Scientist: The target is the Bacillota sporulation protein YqfC: MSNKKRKIRLGRRVAEALDLPAEAVSGMPKLTLQGREAMLVENHKGLFECGENIVRLHTACGILRITGEGLTLLELSAERLYVAGKLCGAEYEP

The starting design is an 81-residue minibinder: DEKEIFEVLLDIAEEFDGEGVSVELYLSSNTLKLLLYSRDKGEEYVIRLEGVDEEDVDEIIEELIEAAEEFIKELEEEEEE

Here is the predicted structure of the unmutated complex.
Amino acid sequence: MSNKKRKIRLGRRVAEALDLPAEAVSGMPKLTLQGREAMLVENHKGLFECGENIVRLHTACGILRITGEGLTLLELSAERLYVAGKLCGAEYEP
Amino acid sequence: DEKEIFEVLLDIAEEFDGEGVSVELYLSSNTLKLLLYSRDKGEEYVIRLEGVDEEDVDEIIEELIEAAEEFIKELEEEEEE
């Protein structure tokens, strides 16, 4: 079987999820969505660009491009970035 | 199309807004990990998809919706206890 046909579903887990520390150690950014109008990004590597329709930031996985309308940064620190506005998309740049 | 997938993720986040449920994503260029976590019940649901390409978009969307529906069902079952 090819990898694209194999889907791994972990199903329900109790709150003591053991995968969370591994995800944080890998440096992969964690995106927490609060409704359609807020996103918290953790484990970023710094802000690259910020405007009303785009937020671009460095991550261990490359440059993450967040697109939307009326985007505003409500928080920016060494490891946290909090974006508010109408979210439209998120993707990594090539 | 990755834009359609993210729009579904936003719909899921909107569905759980105000319910004490976190919608968390771990995203790379070809991997999507979705974590649904209830603070009130200490319950979580994790789905990992690898090797995502545009031929799988409709299937990926179905998987994400199913995960959200299963989590809602699990939360409702816990409330009766």
């Amino acid at each position: 079987m090819s990898n694209k046909k194999r889907k791994i579903r972990l199903g329900r887990r109790v709150a003591e999820a053991l995968d969370l520390p591994a995800e944080a150690v890998s440096g992969m950014p964690k995106l927490t969505l609060q409704g359609r109008e807020a996103m918290l990004v953790e484990n970023h590597k710094g802000l690259f660009e910020c405007g009303e329709n785009i937020v671009r930031l460095h991550t261990a996985c490359g440059i993450l491009r967040i697109t939307g309308e009326g985007l505003t940064l409500l928080e920016l620190s060494a490891e946290r970035l909090y974006v508010a506005g109408k979210l439209c998309g998120a993707e990594y740049e090539p | 199309d990755e834009k359609e997938i993210f729009e579904v993720l936003l719909d899921i986040a909107e569905e759980f807004d105000g319910e004490g449920v976190s919608v968390e994503l771990y995203l790379s260029s070809n991997t999507l990990k979705l974590l649904l976590y209830s603070r009130d019940k200490g319950e979580e649901y994790v789905i990992r998809l690898e090797g995502v390409d545009e031929e799988d978009v409709d299937e990926i969307i179905e998987e994400l919706i199913e995960a959200a529906e299963e989590f809602i069902k699990e939360l409702e079952e816990e409330e009766e206890e």

Where do they meet?

Colleague: The binder's first strand pairs with the target strand carrying Leu31 and Leu33. Its first helix covers neighbouring hydrophobic residues and forms salt bridges with target Arg36. All structures and binding effects here are computed, not measured.

Scientist: Binder Phe6, in that helix, rests against target Met39, Gly89 and Ala90. What does Phe6→Trp do?

Colleague: The modelled interaction gets stronger, making this variant the incumbent, the design to beat. In an adjusted pose, tryptophan keeps those contacts, reaches target Leu31 and Leu33, and hydrogen-bonds to Ala90's backbone. Its larger ring, with an NH donor, probably suits this patch better.

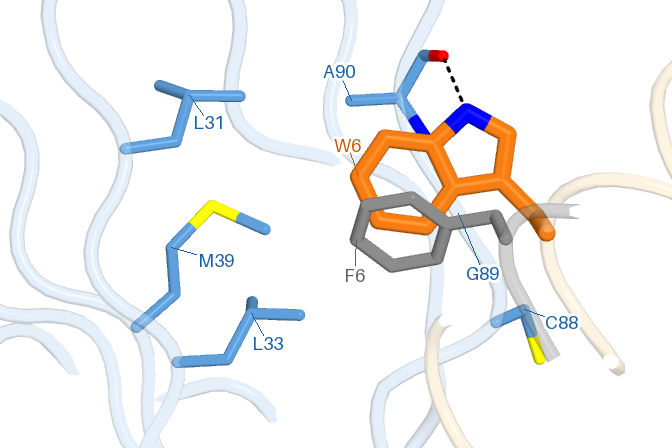
Phe6→Trp beside target Leu31, Leu33, Met39 and Ala90, with the old side chain gray, the new one orange and target residues blue. In every panel, a dashed line is a polar contact in that particular model; some don't hold up in repeat predictions, and the text doesn't count them.

Scientist: What about Leu10→Val + Arg48→Ala? The binder's helical Leu10 touches target Arg36, Leu87 and Cys88, while its third-strand Arg48 grazes target Lys7.

Colleague: The pair is predicted to impair binding greatly. No reliable pose emerges. Valine is shorter and less suited to helices, but either replacement could be responsible.

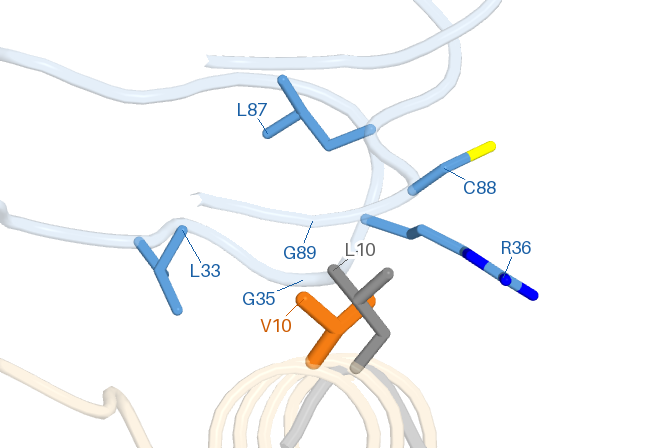
Leu10→Val near target Arg36, Leu87 and Cys88.

Scientist: And Leu27→Val? This first-strand leucine lies against target Tyr92 and makes a backbone hydrogen bond to it.

Colleague: The modelled interaction gets weaker. Valine retains both contacts and adds target Leu31 as the binder moves, so the contacts don't explain the loss.

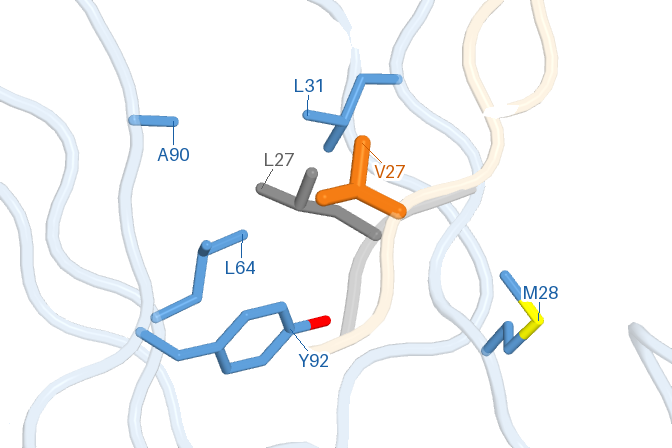
Leu27→Val beside target Leu31 and Tyr92.

Scientist: Binder Trp6 covers the patch around target Met39, and binder Leu10 meets target Leu87. How does Trp6→Val + Leu10→Ile fare?

Colleague: Predicted binding is severely impaired, with no dependable placement of the binder. Losing the large ring and putting two β-branched residues in a helix may both contribute.

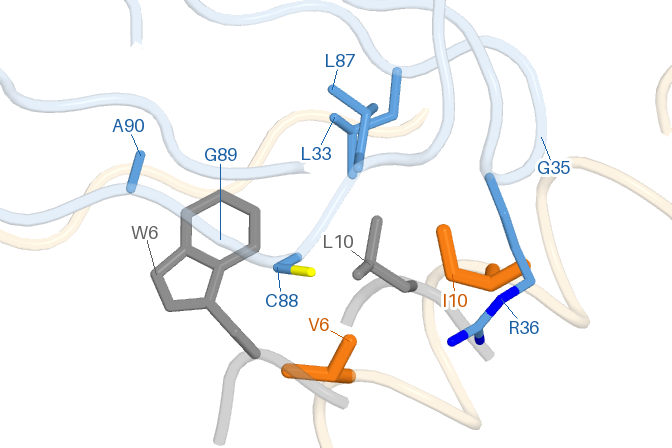
Trp6→Val + Leu10→Ile laid onto the earlier pose, near target Leu33, Leu87 and Ala90.

Scientist: First-strand Glu24 touches target Thr32 and forms a salt bridge with target Lys30. What happens with Glu24→Asp?

Colleague: The modelled interaction becomes much weaker. The binder repositions, aspartate finds no lasting partner, and binder Tyr26 leaves target Met28. Charge is unchanged, which suggests that glutamate's extra reach matters.

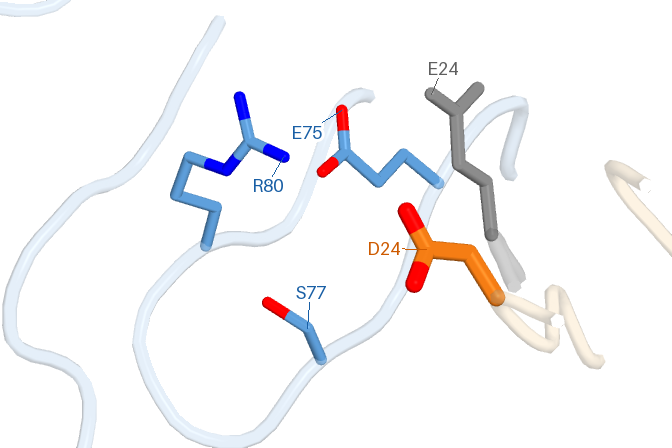
Glu24→Asp, with the old binder laid onto the new pose, near target Glu75, Ser77 and Arg80.

Scientist: Consider Val23→Gln + Glu66→Tyr. First-strand Val23 meets target Leu33 through both backbone and side chain; second-helix Glu66 has no persistent contact in the incumbent.

Colleague: Together they are predicted to impair binding sharply. The pose changes, though glutamine keeps both contacts and tyrosine gains none. A polar amide may suit the target leucine poorly, but its effect isn't isolated.

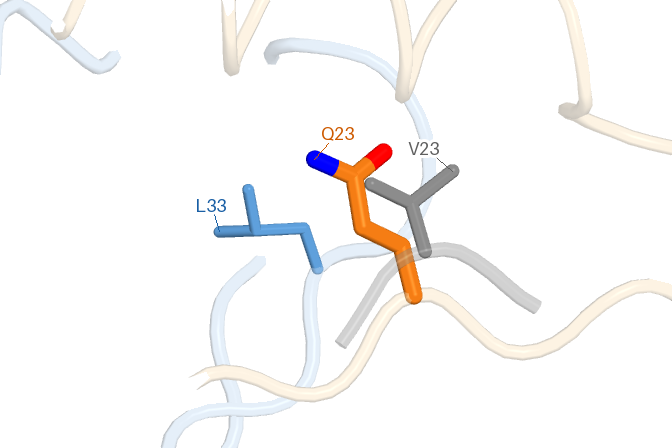
Val23→Gln beside target Leu33.

Scientist: What of Leu10→Glu + Asp17→Asn? Binder Leu10 sits against target Arg36, Leu87 and Cys88, and the binder's loop residue Asp17 against target Gly35.

Colleague: The modelled interaction is far weaker, and the pose is uncertain. Burying a charge near target Leu87 could be costly despite the nearby arginine, although the loop replacement may also hurt.

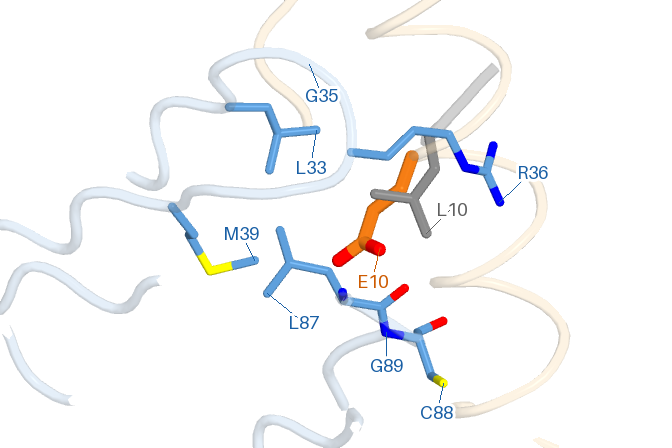
Leu10→Glu laid onto the earlier pose, near target Arg36, Leu87 and Cys88.

Scientist: And Val23→Ile + Glu63→Asp? The valine adjoins target Leu33, and the second-helix glutamate touches target Arg6.

Colleague: This variant is predicted to impair binding. In an altered pose, isoleucine preserves valine's contacts, while aspartate forms a salt bridge with target Arg6 and touches target Ile8. Those contacts offer no clear reason.

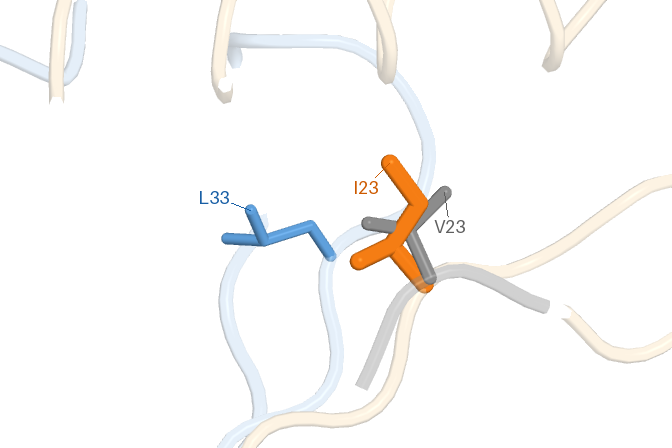
Val23→Ile beside target Leu33.

Scientist: Binder strand residues Ser22, Val23 and Leu49 respectively brush target Thr32, pair with Leu33 and touch Arg6. What does Ser22→Lys + Val23→Leu + Leu49→Ile give?

Colleague: A weaker modelled interaction. Leucine keeps the backbone pairing but loses the packing, and the other two engage nothing consistently. As the binder moves, its Asp17 hydrogen-bonds to target Gln34 and its Ser28 leaves target Met28. Lost packing may outweigh the new bond.

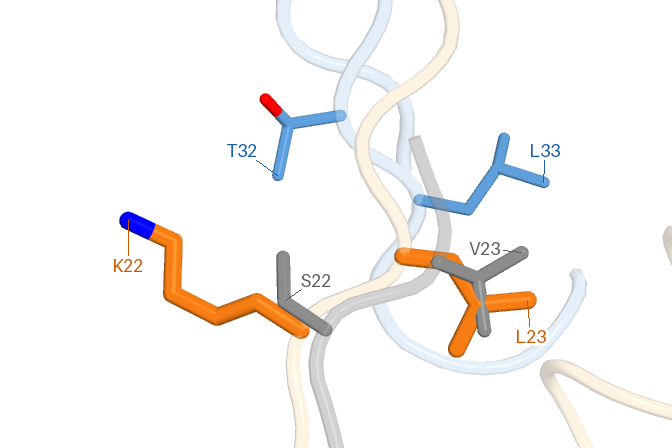
Val23→Leu + Ser22→Lys near target Thr32 and Leu33.

Scientist: What about Val23→Leu alone, at that same contact with target Leu33?

Colleague: It too is predicted to impair binding. Backbone pairing survives, but the binder's side chains at 23 and 6 both lose target Leu33, while binder Leu25 gains target Leu31. Valine's compact shape seems to matter beyond hydrophobicity.

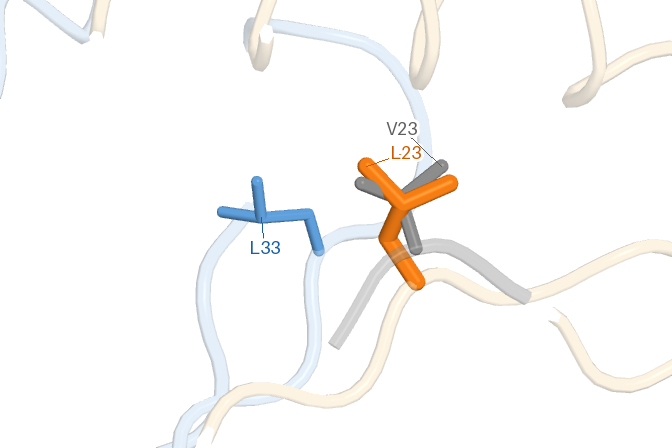
Val23→Leu beside target Leu33.

Scientist: And Glu63→Asp alone, where glutamate touches target Arg6?

Colleague: The modelled interaction weakens. The binder settles differently, and aspartate holds no contact. Shorter reach is a doubtful explanation, since aspartate does reach that arginine when accompanied by Val23→Ile.

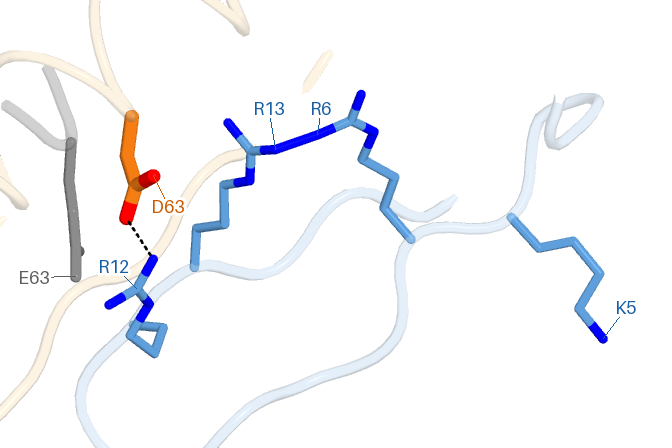
Glu63→Asp with target Lys5, Arg6, Arg12 and Arg13.

Scientist: Binder Glu55 sits in a loop without a regular target partner. What does Glu55→Asp change?

Colleague: Predicted binding is about the same, so the incumbent stays. Despite some movement, aspartate is equally unengaged, which probably makes length unimportant here.

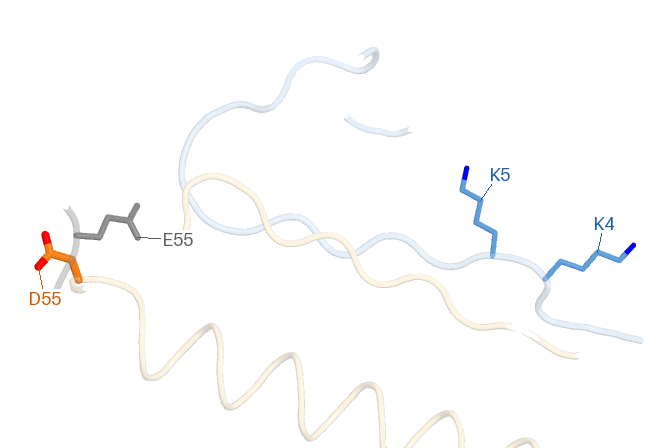
Glu55→Asp with target Lys4 and Lys5.

Scientist: How about Glu43→Asp + Glu50→Ala + Glu70→Asn? The first two are in the third strand, the other in the second helix, and none holds onto the target.

Colleague: The modelled interaction is essentially unchanged, and the variant isn't kept. The new residues remain unengaged. Elsewhere, binder Leu27 and Tyr45 gain target Leu31 and Leu10 respectively, while binder Glu24 loses packing against target Lys30; these changes may cancel.

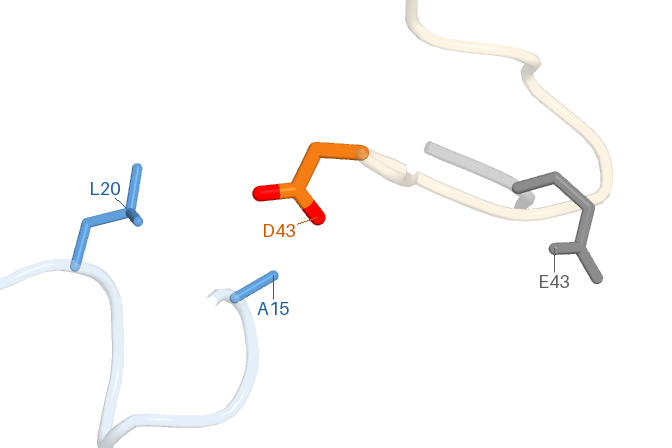
Glu43→Asp, with the old binder laid onto the new pose, near target Ala15 and Leu20.

Scientist: The binder's loop residue Lys41 has no stable partner, and its third-strand Val46 skims target Lys7 and Arg13. What follows from Lys41→Tyr + Val46→Ile?

Colleague: The pair is predicted to improve binding and joins Trp6 in the incumbent. Tyrosine makes no lasting contact, and isoleucine only grazes target Arg9. Binder Leu27 trades packing against target Tyr92 for Leu31, and binder Ser28 leaves target Met28. The benefit may be indirect, and neither replacement can be credited alone.

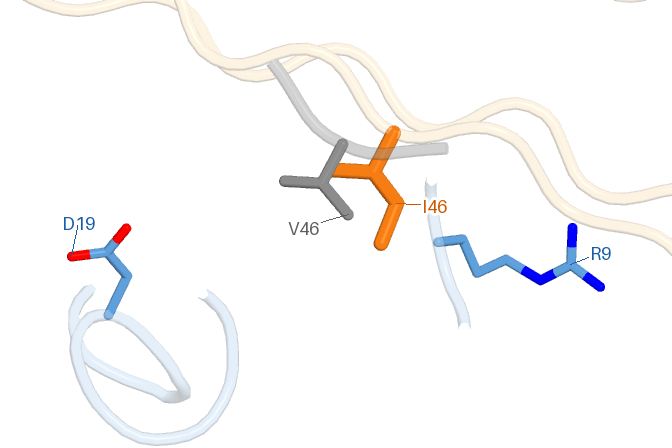
Val46→Ile with target Arg9 and Asp19.

Scientist: And Leu25→Val + Ser29→Arg + Ile60→Val? First-strand Leu25 pairs with target Leu31 and touches Leu33. The binder's loop residue Ser29 brushes target Tyr92, while its second-helix Ile60 lacks a target partner.

Colleague: The modelled interaction gets stronger, and all three are carried forward. Valine at 25 keeps only the backbone pairing. Arginine lies against target Tyr92 and hydrogen-bonds to the backbones of target Cys61 and Glu93. Binder Leu27 gains a backbone bond to target Pro29 and regains Tyr92, while binder Ser28 returns to target Met28. Arginine's reach and extended strand pairing plausibly help, though no replacement is isolated.

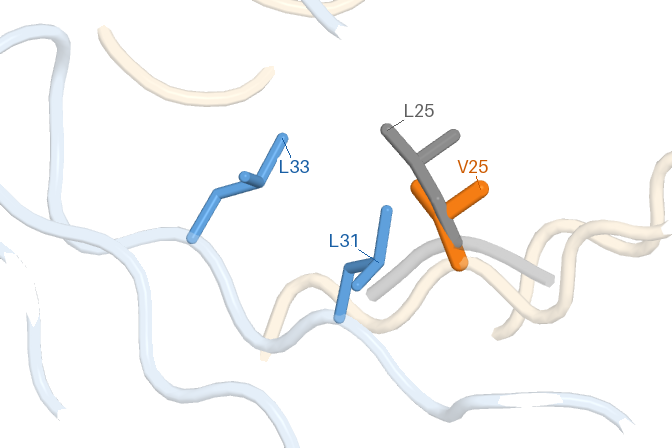
Leu25→Val beside target Leu31 and Leu33.

Scientist: Binder Glu2, in the first helix, sits near the like-charged target Glu91; second-helix Glu74 has no firm contact. What about Glu2→Arg + Glu74→Tyr?

Colleague: Predicted binding stays roughly level, leaving the incumbent in place. Arginine hardly reaches target Glu91, and tyrosine finds no partner. The apparent repulsion probably costs little.

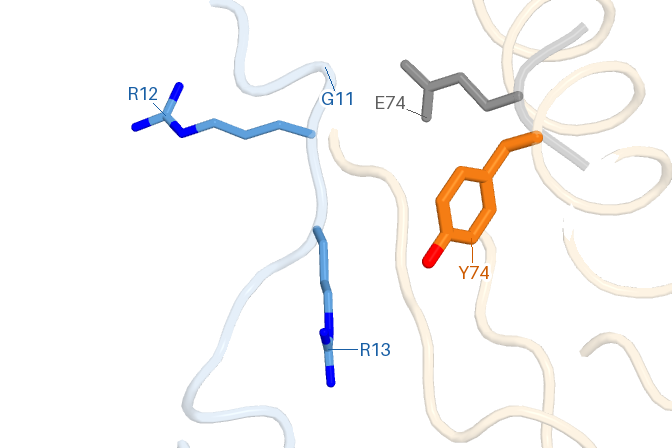
Glu74→Tyr with target Gly11, Arg12 and Arg13.

Scientist: Third-strand Leu49 now has no consistent target contact. How does Leu49→Trp fare?

Colleague: The modelled interaction gets weaker. Tryptophan gains no partner, and salt bridges from binder Glu7 to target Arg36 and binder Lys33 to target Glu23 disappear. Its bulk may disturb how the binder sits.

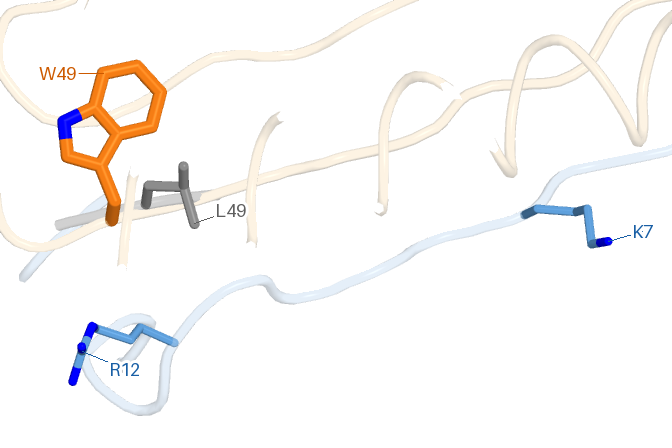
Leu49→Trp with target Lys7 and Arg12.

Scientist: And Glu43→Gln, at another third-strand position without a lasting contact?

Colleague: It is predicted to impair binding greatly. Glutamine stays unengaged, but the binder moves, and its Tyr26, Lys33 and Arg48 all lose target Glu23. The earlier variant containing aspartate here is tolerated, so negative charge may matter indirectly; local contacts don't show how.

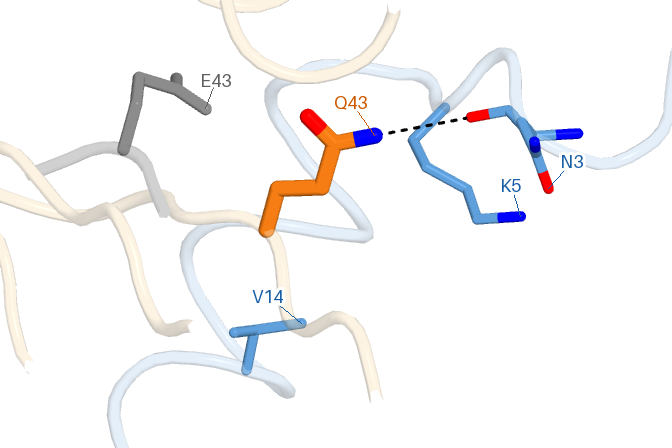
Glu43→Gln, with the old binder laid onto the new pose, near target Asn3, Lys5 and Val14.

Scientist: Which design is best overall?

Colleague: The one carrying Phe6→Trp + Leu25→Val + Ser29→Arg + Lys41→Tyr + Val46→Ile + Ile60→Val. Its modelled interaction is far stronger than the starting design's, and its interface is confidently predicted: DEKEIWEVLLDIAEEFDGEGVSVEVYLSRNTLKLLLYSRDYGEEYIIRLEGVDEEDVDEVIEELIEAAEEFIKELEEEEEE

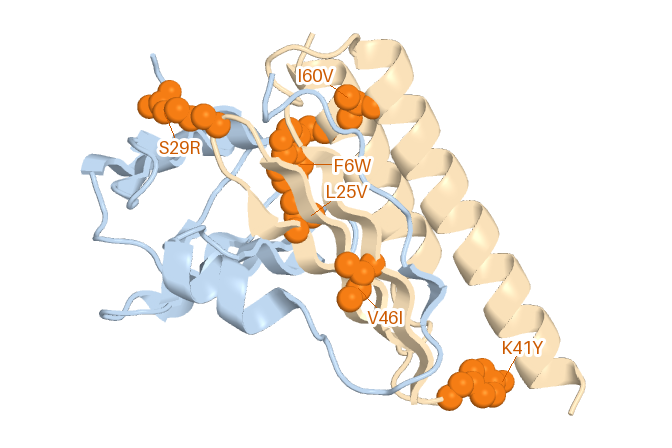
The whole final complex, with the target pale blue, the binder pale orange and side chains differing from the start as orange spheres.

Scientist: What does this target want from a binder?

Colleague: The predictions favor a strand whose positions 23, 25 and 27 pair with target Leu33, Leu31 and Pro29. Beside it, they favor a helix with tryptophan at 6 over the hydrophobic patch and acidic residues facing target Arg36. Leucine at 10 looks worth keeping, although it is only ever replaced alongside another residue.

Along the binder strand, they favor compact valine at 23, glutamate at 24 to reach target Lys30, and leucine at 27. Binder Arg29, which reaches the target backbone, is supported as a group with Val25 and Val60, as is Tyr41 with Ile46. Basic residues at 33 and 48 complement target Glu23.

They disfavor shortening 24, 27 or 63, enlarging 23, placing tryptophan at 49, or swapping the acid at 43 for its amide. Even conservative replacements away from direct contacts can weaken predicted binding.